# Binding the helical face of a PadR regulator

The surface this binder covers on its target, a transcription regulator PadR N-terminal domain-containing protein, is mostly helical. Tyrosines, a glycine and a proline form its centre, with charged side chains and a loop between strands around the edge. The binder is a helical minibinder of 66 residues. All structures and binding outcomes here come from computation, and none from experiment.

Target sequence: MVAPDEPRSGISQLRRGVLQFCVLAQLRDREKYAYELVRELCDAHGLVTSEGTIYPLLSRLRKDEWVSSFLRESEVGPARRYYTLTSAGRQALEKFTSDWAQFRTAVDKLLDNEEDHR

Starting binder: MSFEEIIEELKKLVEEAKDNIIKLHYLLEYMEKLIDELDIEEGSEKYEELVKVFDVTFKLVKKLEQ

Each candidate is compared with the baseline, the best design so far, and its changes carry forward only if it replaces that baseline.

## E42A/F54D

Q: The binder's loop residue Glu42 forms a salt bridge with target Arg60, and its helix 3 residue Phe54 covers target Gly52, Tyr55 and Pro56. Does E42A/F54D leave binding better or worse?

A: Far worse, by prediction, with no reliable placement of the binder. Burying a charged aspartate is probably costly, though the changes are not separated here.

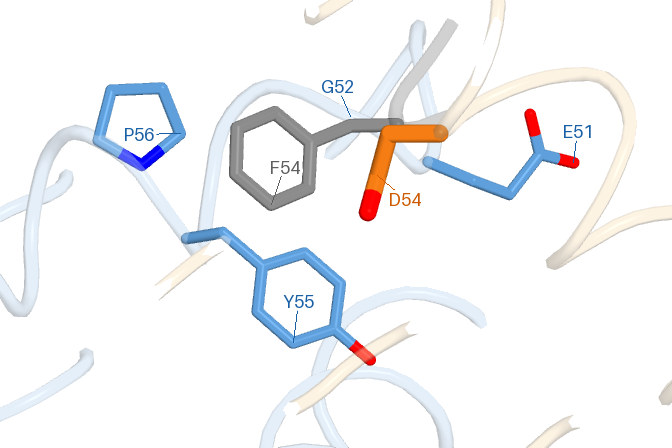
F54D near target Glu51, Gly52, Tyr55 and Pro56, with the old side chain gray, the new one orange and target residues blue. These views use one predicted model apiece and draw its polar contacts as dashes; a bond that most other predictions lack is treated as absent in the text.

## L28W

Q: Binder Leu28, in helix 2, rests against target Tyr55. Suppose someone swaps in L28W: is that an upgrade?

A: No, a predicted downgrade. The binder's position becomes uncertain, perhaps because tryptophan is too bulky for this space.

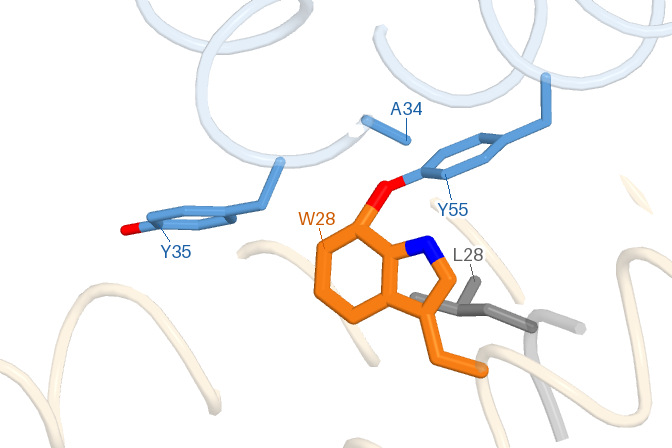
L28W beside target Ala34, Tyr35 and Tyr55.

## F54I

Q: Binder Phe54 lies over target Gly52, Tyr55 and Pro56. Would you expect F54I to loosen the hold?

A: No, the modelled hold tightens, and this becomes the baseline. Isoleucine keeps target Gly52 and Tyr55 but leaves Pro56. Binder Tyr26 gains a hydrogen bond to the target's Gly77 backbone, and binder Glu32 settles against target Tyr83. A smaller hydrophobic side chain may let the helices seat better.

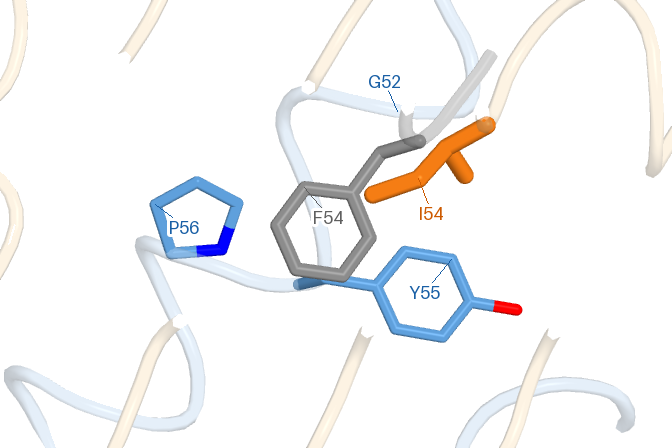
F54I with target Gly52, Tyr55 and Pro56.

## D39N

Q: Asp39, in a binder loop, pairs with the positive charge of target Lys63. Compared with the baseline, does D39N improve binding?

A: No, predicted binding is on a par, and the baseline stays. The neutral asparagine finds no lasting partner, suggesting that this salt bridge contributes little.

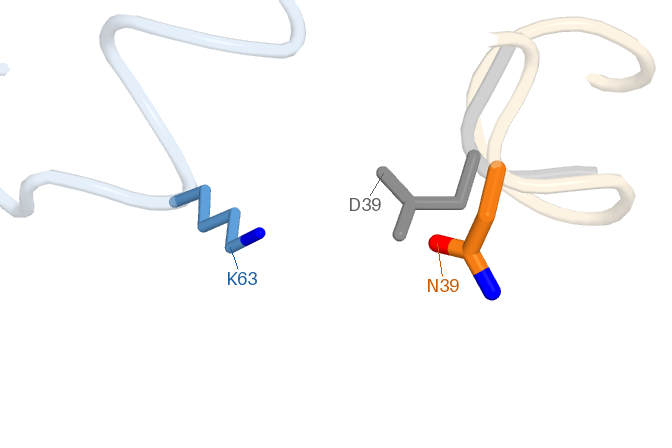
D39N near target Lys63.

## D55I

Q: Binder Asp55, in helix 3, hydrogen-bonds to target Ser50 and the backbone of Glu51 and Gly52, despite Glu51's matching charge. Is binding better or worse with D55I?

A: Far worse in the computation, which yields no dependable complex. Isoleucine's side chain cannot hydrogen-bond, so a polar anchor is probably lost.

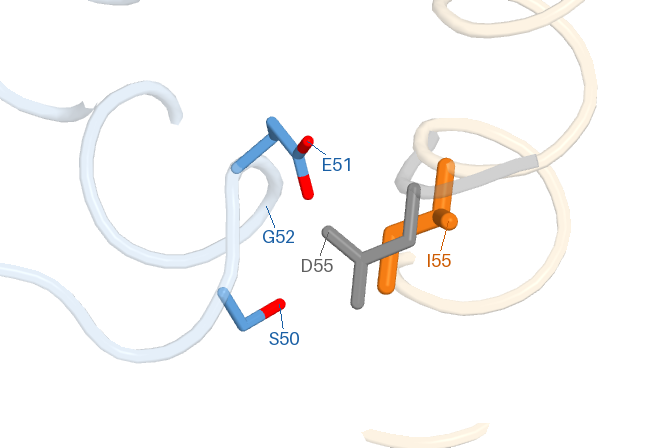
D55I with target Ser50, Glu51 and Gly52.

## L28R/K59R

Q: In this baseline, binder Leu28 touches target Tyr35, while binder Lys59 in helix 3 grazes target Glu51. Would L28R/K59R be an upgrade?

A: No, a computed downgrade. Binder Arg28 hydrogen-bonds to target Tyr33 and leans on Tyr55, while binder Arg59 has no consistent target contact. Binder Lys62 gains a salt bridge to target Asp43, but binder Glu32 loses its packing against target Tyr83. The longer side chain at 28 may disturb helix 2, though either change could be responsible.

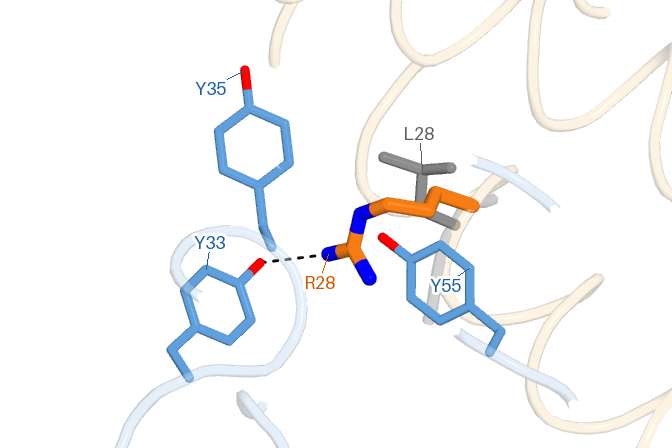
L28R among target Tyr33, Tyr35 and Tyr55.

## K62D

Q: Binder Lys62, in helix 3, only brushes target Tyr35 and Arg39. Would you expect K62D to loosen the hold?

A: Yes, it is predicted to loosen. The aspartate gains a hydrogen bond to target Tyr35 and a salt bridge with Arg39, so the contacts do not explain the decline.

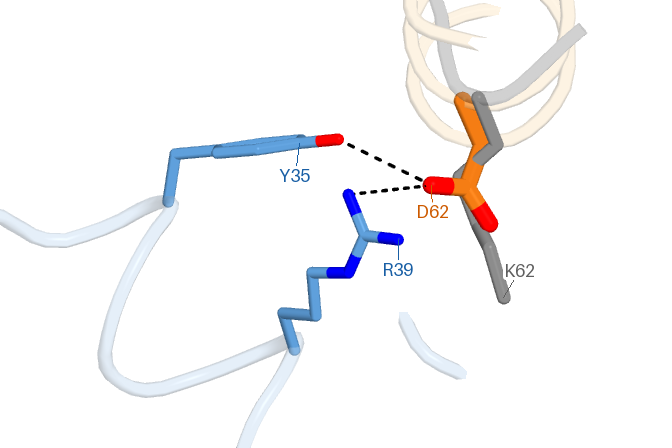
K62D beside target Tyr35 and Arg39.

## E29F/V51W

Q: Binder Glu29, in helix 2, lies against target Pro78 and Arg80, and binder Val51, in helix 3, against target Gly52 and Thr53. Does E29F/V51W improve on the baseline?

A: No, predicted binding declines sharply, and no trustworthy arrangement emerges. Tryptophan plausibly lacks room so near the target helix, but the phenylalanine may also contribute.

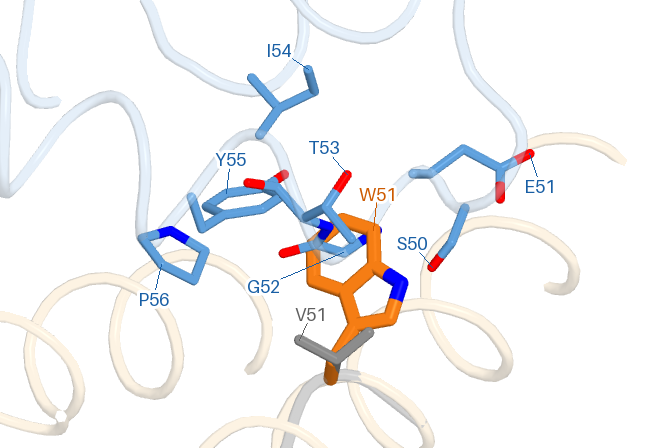
V51W laid onto the earlier design's pose, with target residues Ser50 through Pro56.

## V61F

Q: Binder Val61, late in helix 3, touches target Tyr35. With V61F, does the binder grip the target more or less firmly than the baseline does?

A: Far less firmly, as modelled. Phenylalanine still meets target Tyr35, while binder His25 gains target Arg80 and binder Glu32 pairs with target Arg62. However, binder Ile22, His25 and Tyr26 lose their respective links to target Val76, Tyr35 and the Gly77 backbone. The larger ring may push helix 2 out of position.

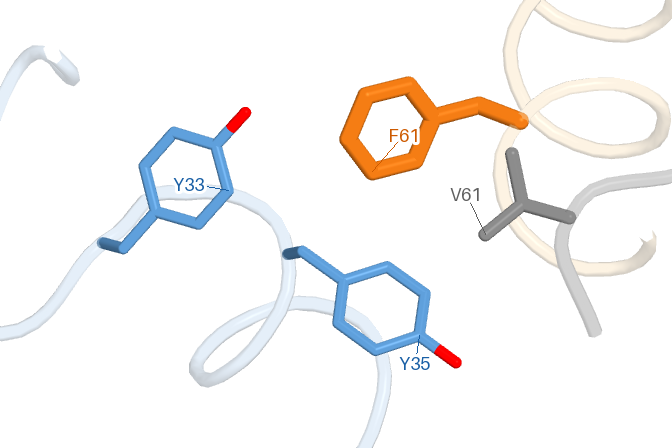
V61F near target Tyr33 and Tyr35.

## E65L

Q: Glu65, in the binder's terminal loop, rests on target Tyr35, hydrogen-bonds to it and forms a salt bridge with target Arg39. Is swapping in E65L an upgrade?

A: No, a large predicted downgrade. Leucine retains only the packing. Binder Lys62 gains a salt bridge with target Glu51, but binder Tyr26 lets go of target Gly77. The glutamate's polar contacts seem to matter.

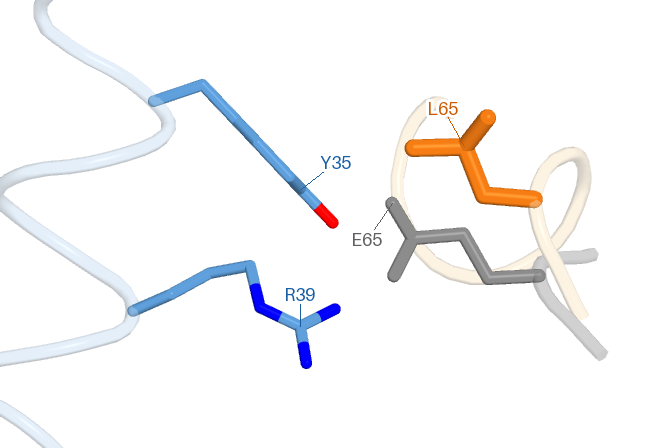
E65L with target Tyr35 and Arg39.

## F58Y/E65F

Q: Binder Phe58, in helix 3, nestles among target Tyr35, Val38, Arg39 and Glu51, and binder Glu65 bonds with target Tyr35 and Arg39. Should F58Y/E65F loosen the hold?

A: Yes, the expected hold is far looser, with no clear bound position. Losing the glutamate again probably hurts, and the added hydroxyl's own effect is unknown.

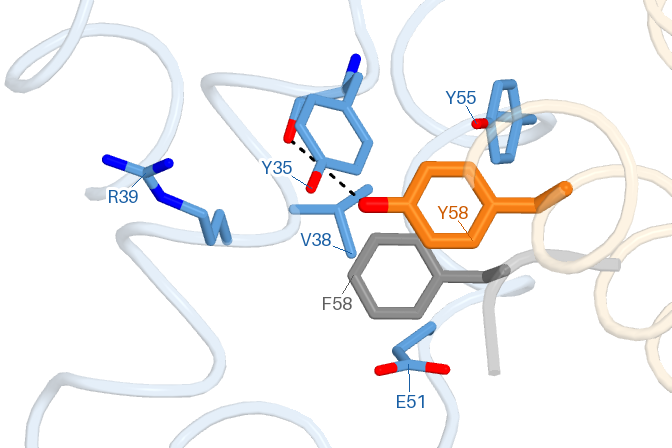
F58Y among target Tyr35, Val38, Arg39, Glu51 and Tyr55.

## D55Y

Q: Binder Asp55 hydrogen-bonds to target Ser50 and the adjoining backbone. Does the D55Y version bind better than the baseline?

A: No, computed binding declines. The new ring lies against target Glu51 without those hydrogen bonds. Its hydroxyl likely reaches too far to replace a short carboxylate at the start of the target helix.

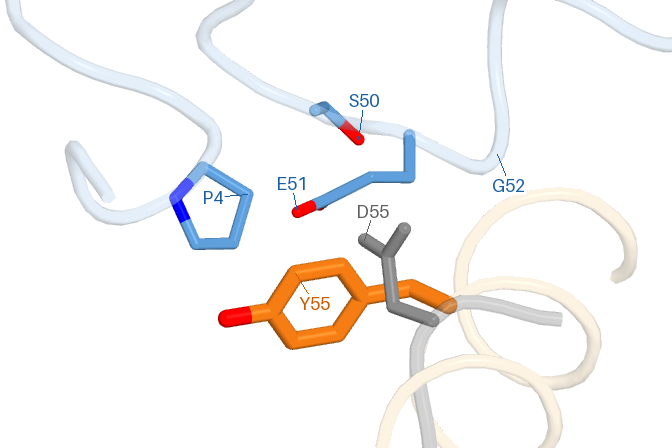
D55Y near target Pro4, Ser50, Glu51 and Gly52.

## L28Y

Q: Binder Leu28 sits against target Tyr35. Does L28Y leave binding better or worse?

A: Far worse, in prediction, and the binder cannot be placed with confidence. Together with the tryptophan and arginine candidates, this suggests little room for anything larger than leucine.

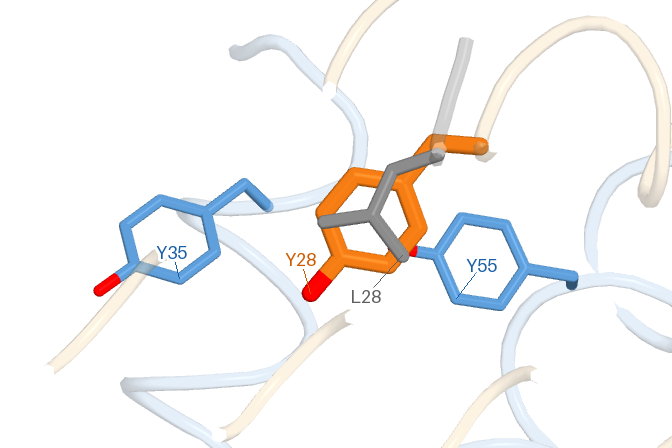
L28Y with target Tyr35 and Tyr55.

## E42R

Q: Binder Glu42 pairs with target Arg60. Suppose E42R reverses its charge: is that an upgrade?

A: No, the prediction is more of a wash, so Glu42 stays. The arginine sits near the like charges of target Arg16 and Arg60. Water and loop flexibility may soften both attraction and repulsion here.

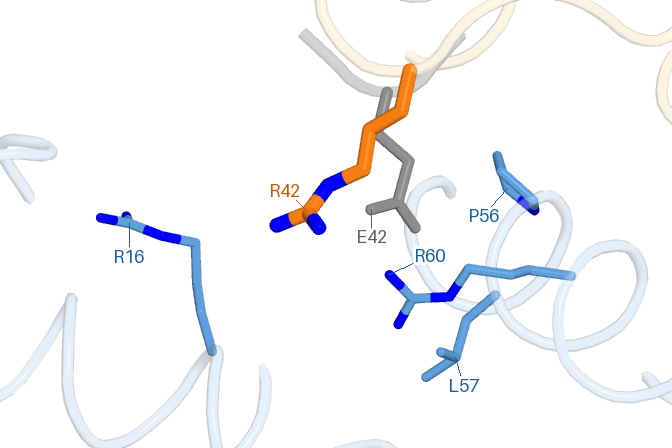
E42R near target Arg16, Pro56, Leu57 and Arg60.

## H25F/E65L

Q: Binder His25, in helix 2, contacts target Tyr35 and Pro78, and binder Glu65 engages target Tyr35 and Arg39. Would you expect H25F/E65L to loosen the hold?

A: Yes, the modelled hold loosens. Phenylalanine adds contact with target Tyr33, while leucine merely touches Tyr35. Binder Ile22, Tyr26 and Glu29 each lose a contact with the target loop spanning Val76 to Pro78. The decline is milder than with E65L alone, so H25F may partly compensate.

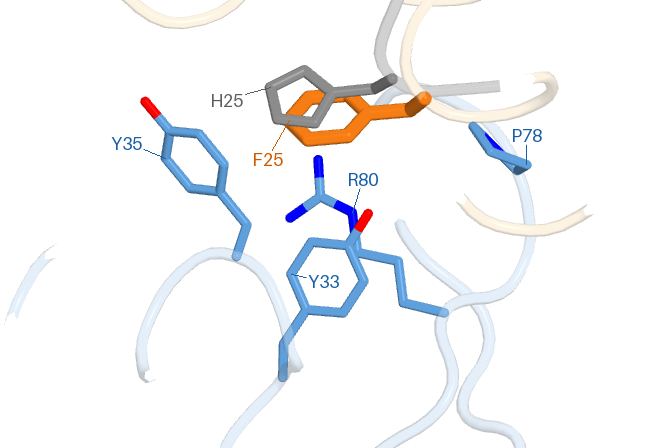
H25F among target Tyr33, Tyr35, Pro78 and Arg80.

## L60Y

Q: Binder Leu60, in helix 3, makes no sustained contact with the target. Compared with the baseline, does L60Y improve binding?

A: Yes, predicted binding improves, and L60Y joins F54I in the baseline. The tyrosine also stays off the target, yet binder Phe58 now reaches target Tyr55 and binder Lys62 forms a salt bridge with target Glu51. The effect is presumably indirect, perhaps a shift in helix 3.

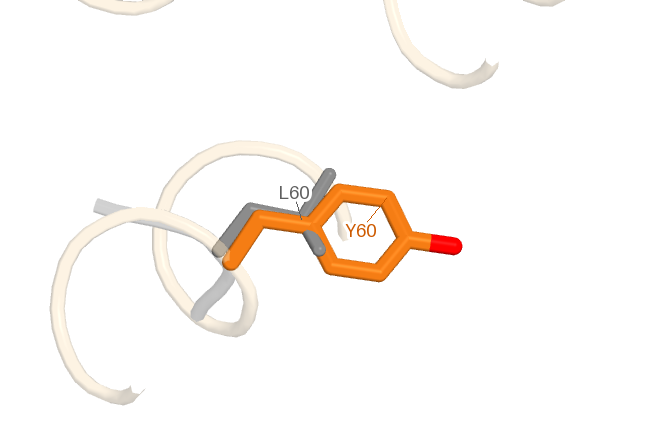
L60Y, with no target residue close enough to draw.

## I35L/Y47F

Q: Binder Ile35, in helix 2, meets target Tyr55 and Pro56, and binder Tyr47, in helix 3, shares that proline. Is binding better or worse with I35L/Y47F?

A: Far worse, as computed. Both replacements keep their partners, and binder Val51 loses target Thr53. That small difference does not readily explain so large a drop.

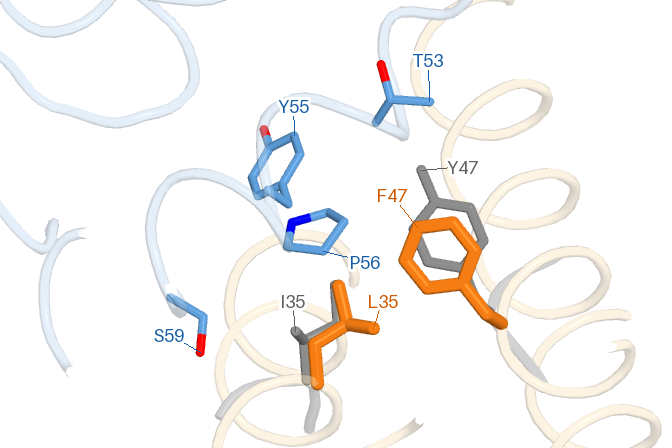
I35L/Y47F near target Thr53, Tyr55, Pro56 and Ser59.

## I54N/F58W

Q: Binder Ile54 covers target Gly52 and Tyr55, and binder Phe58 contacts target Tyr35, Val38, Glu51 and Tyr55. Would swapping in I54N/F58W be an upgrade?

A: No, a steep predicted downgrade, leaving the bound arrangement in doubt. A buried polar amide, an oversized ring or both could spoil the central packing.

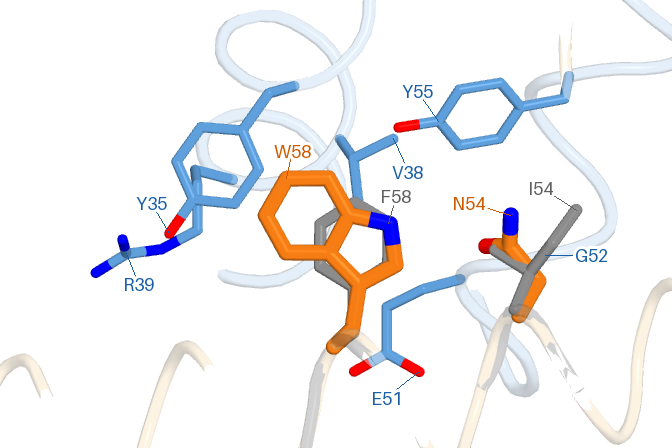
I54N/F58W laid onto the earlier design's pose, with target Tyr35, Val38, Arg39, Glu51, Gly52 and Tyr55.

## Y47A/I54V

Q: Binder Tyr47 leans on target Pro56, and binder Ile54 on target Gly52 and Tyr55. Would you expect Y47A/I54V to loosen the hold?

A: No, the predicted hold tightens greatly, and both changes are kept. The smaller residues retain their partners, binder Glu42 now lies against target Pro56 and Leu57, and binder Val51 also reaches that proline. Less bulk probably allows a closer approach, though neither change can be credited alone.

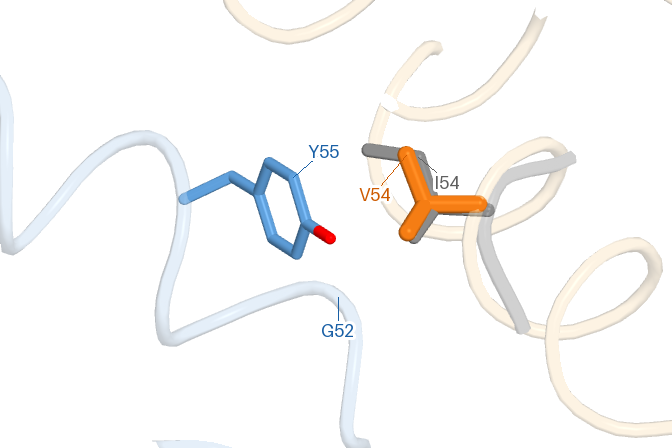
I54V with target Gly52 and Tyr55.

## Y47A/F54V/L60Y

The best design overall carries Y47A/F54V/L60Y relative to the start. It is predicted to bind far better, with a confidently modelled interface.

Final binder: MSFEEIIEELKKLVEEAKDNIIKLHYLLEYMEKLIDELDIEEGSEKAEELVKVVDVTFKYVKKLEQ

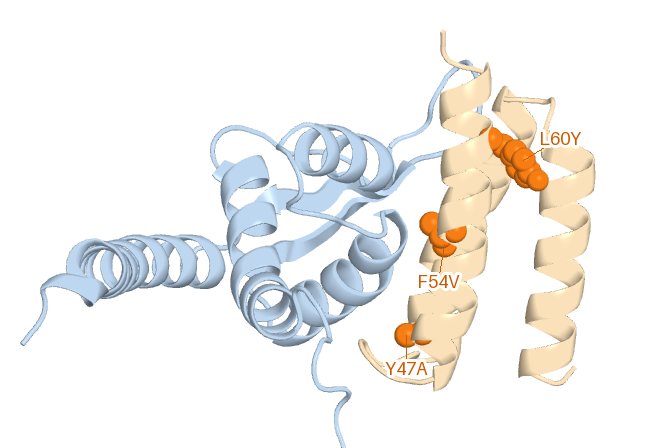
The final complex, with the target pale blue, the binder pale orange and the side chains changed by Y47A/F54V/L60Y as orange spheres.

## What this target wants

The predictions favor compact nonpolar side chains against the target helix bearing Gly52, Thr53, Tyr55 and Pro56. Binder Ile35, Ala47, Val51 and Val54 supply them, with Phe58 spanning the target's Tyr35 and Tyr55. Tyrosine at binder position 60 appears to help from outside the interface.

They also favor particular polar anchors: binder Asp55 for target Ser50 and the neighbouring backbone, and binder Glu65 for target Tyr35 and Arg39. The better designs keep binder helix 2 against the target's Val76 to Pro78 loop, while charge at binder positions 39 and 42 seems to matter little.

The modelled results argue against extra bulk at binder positions 28 and 61, aspartate at 62, and removing the carboxylates at 55 or 65. Less certainly, since these changes come in pairs, they disfavor a large residue at 51, a polar one at 54 and replacing Phe58.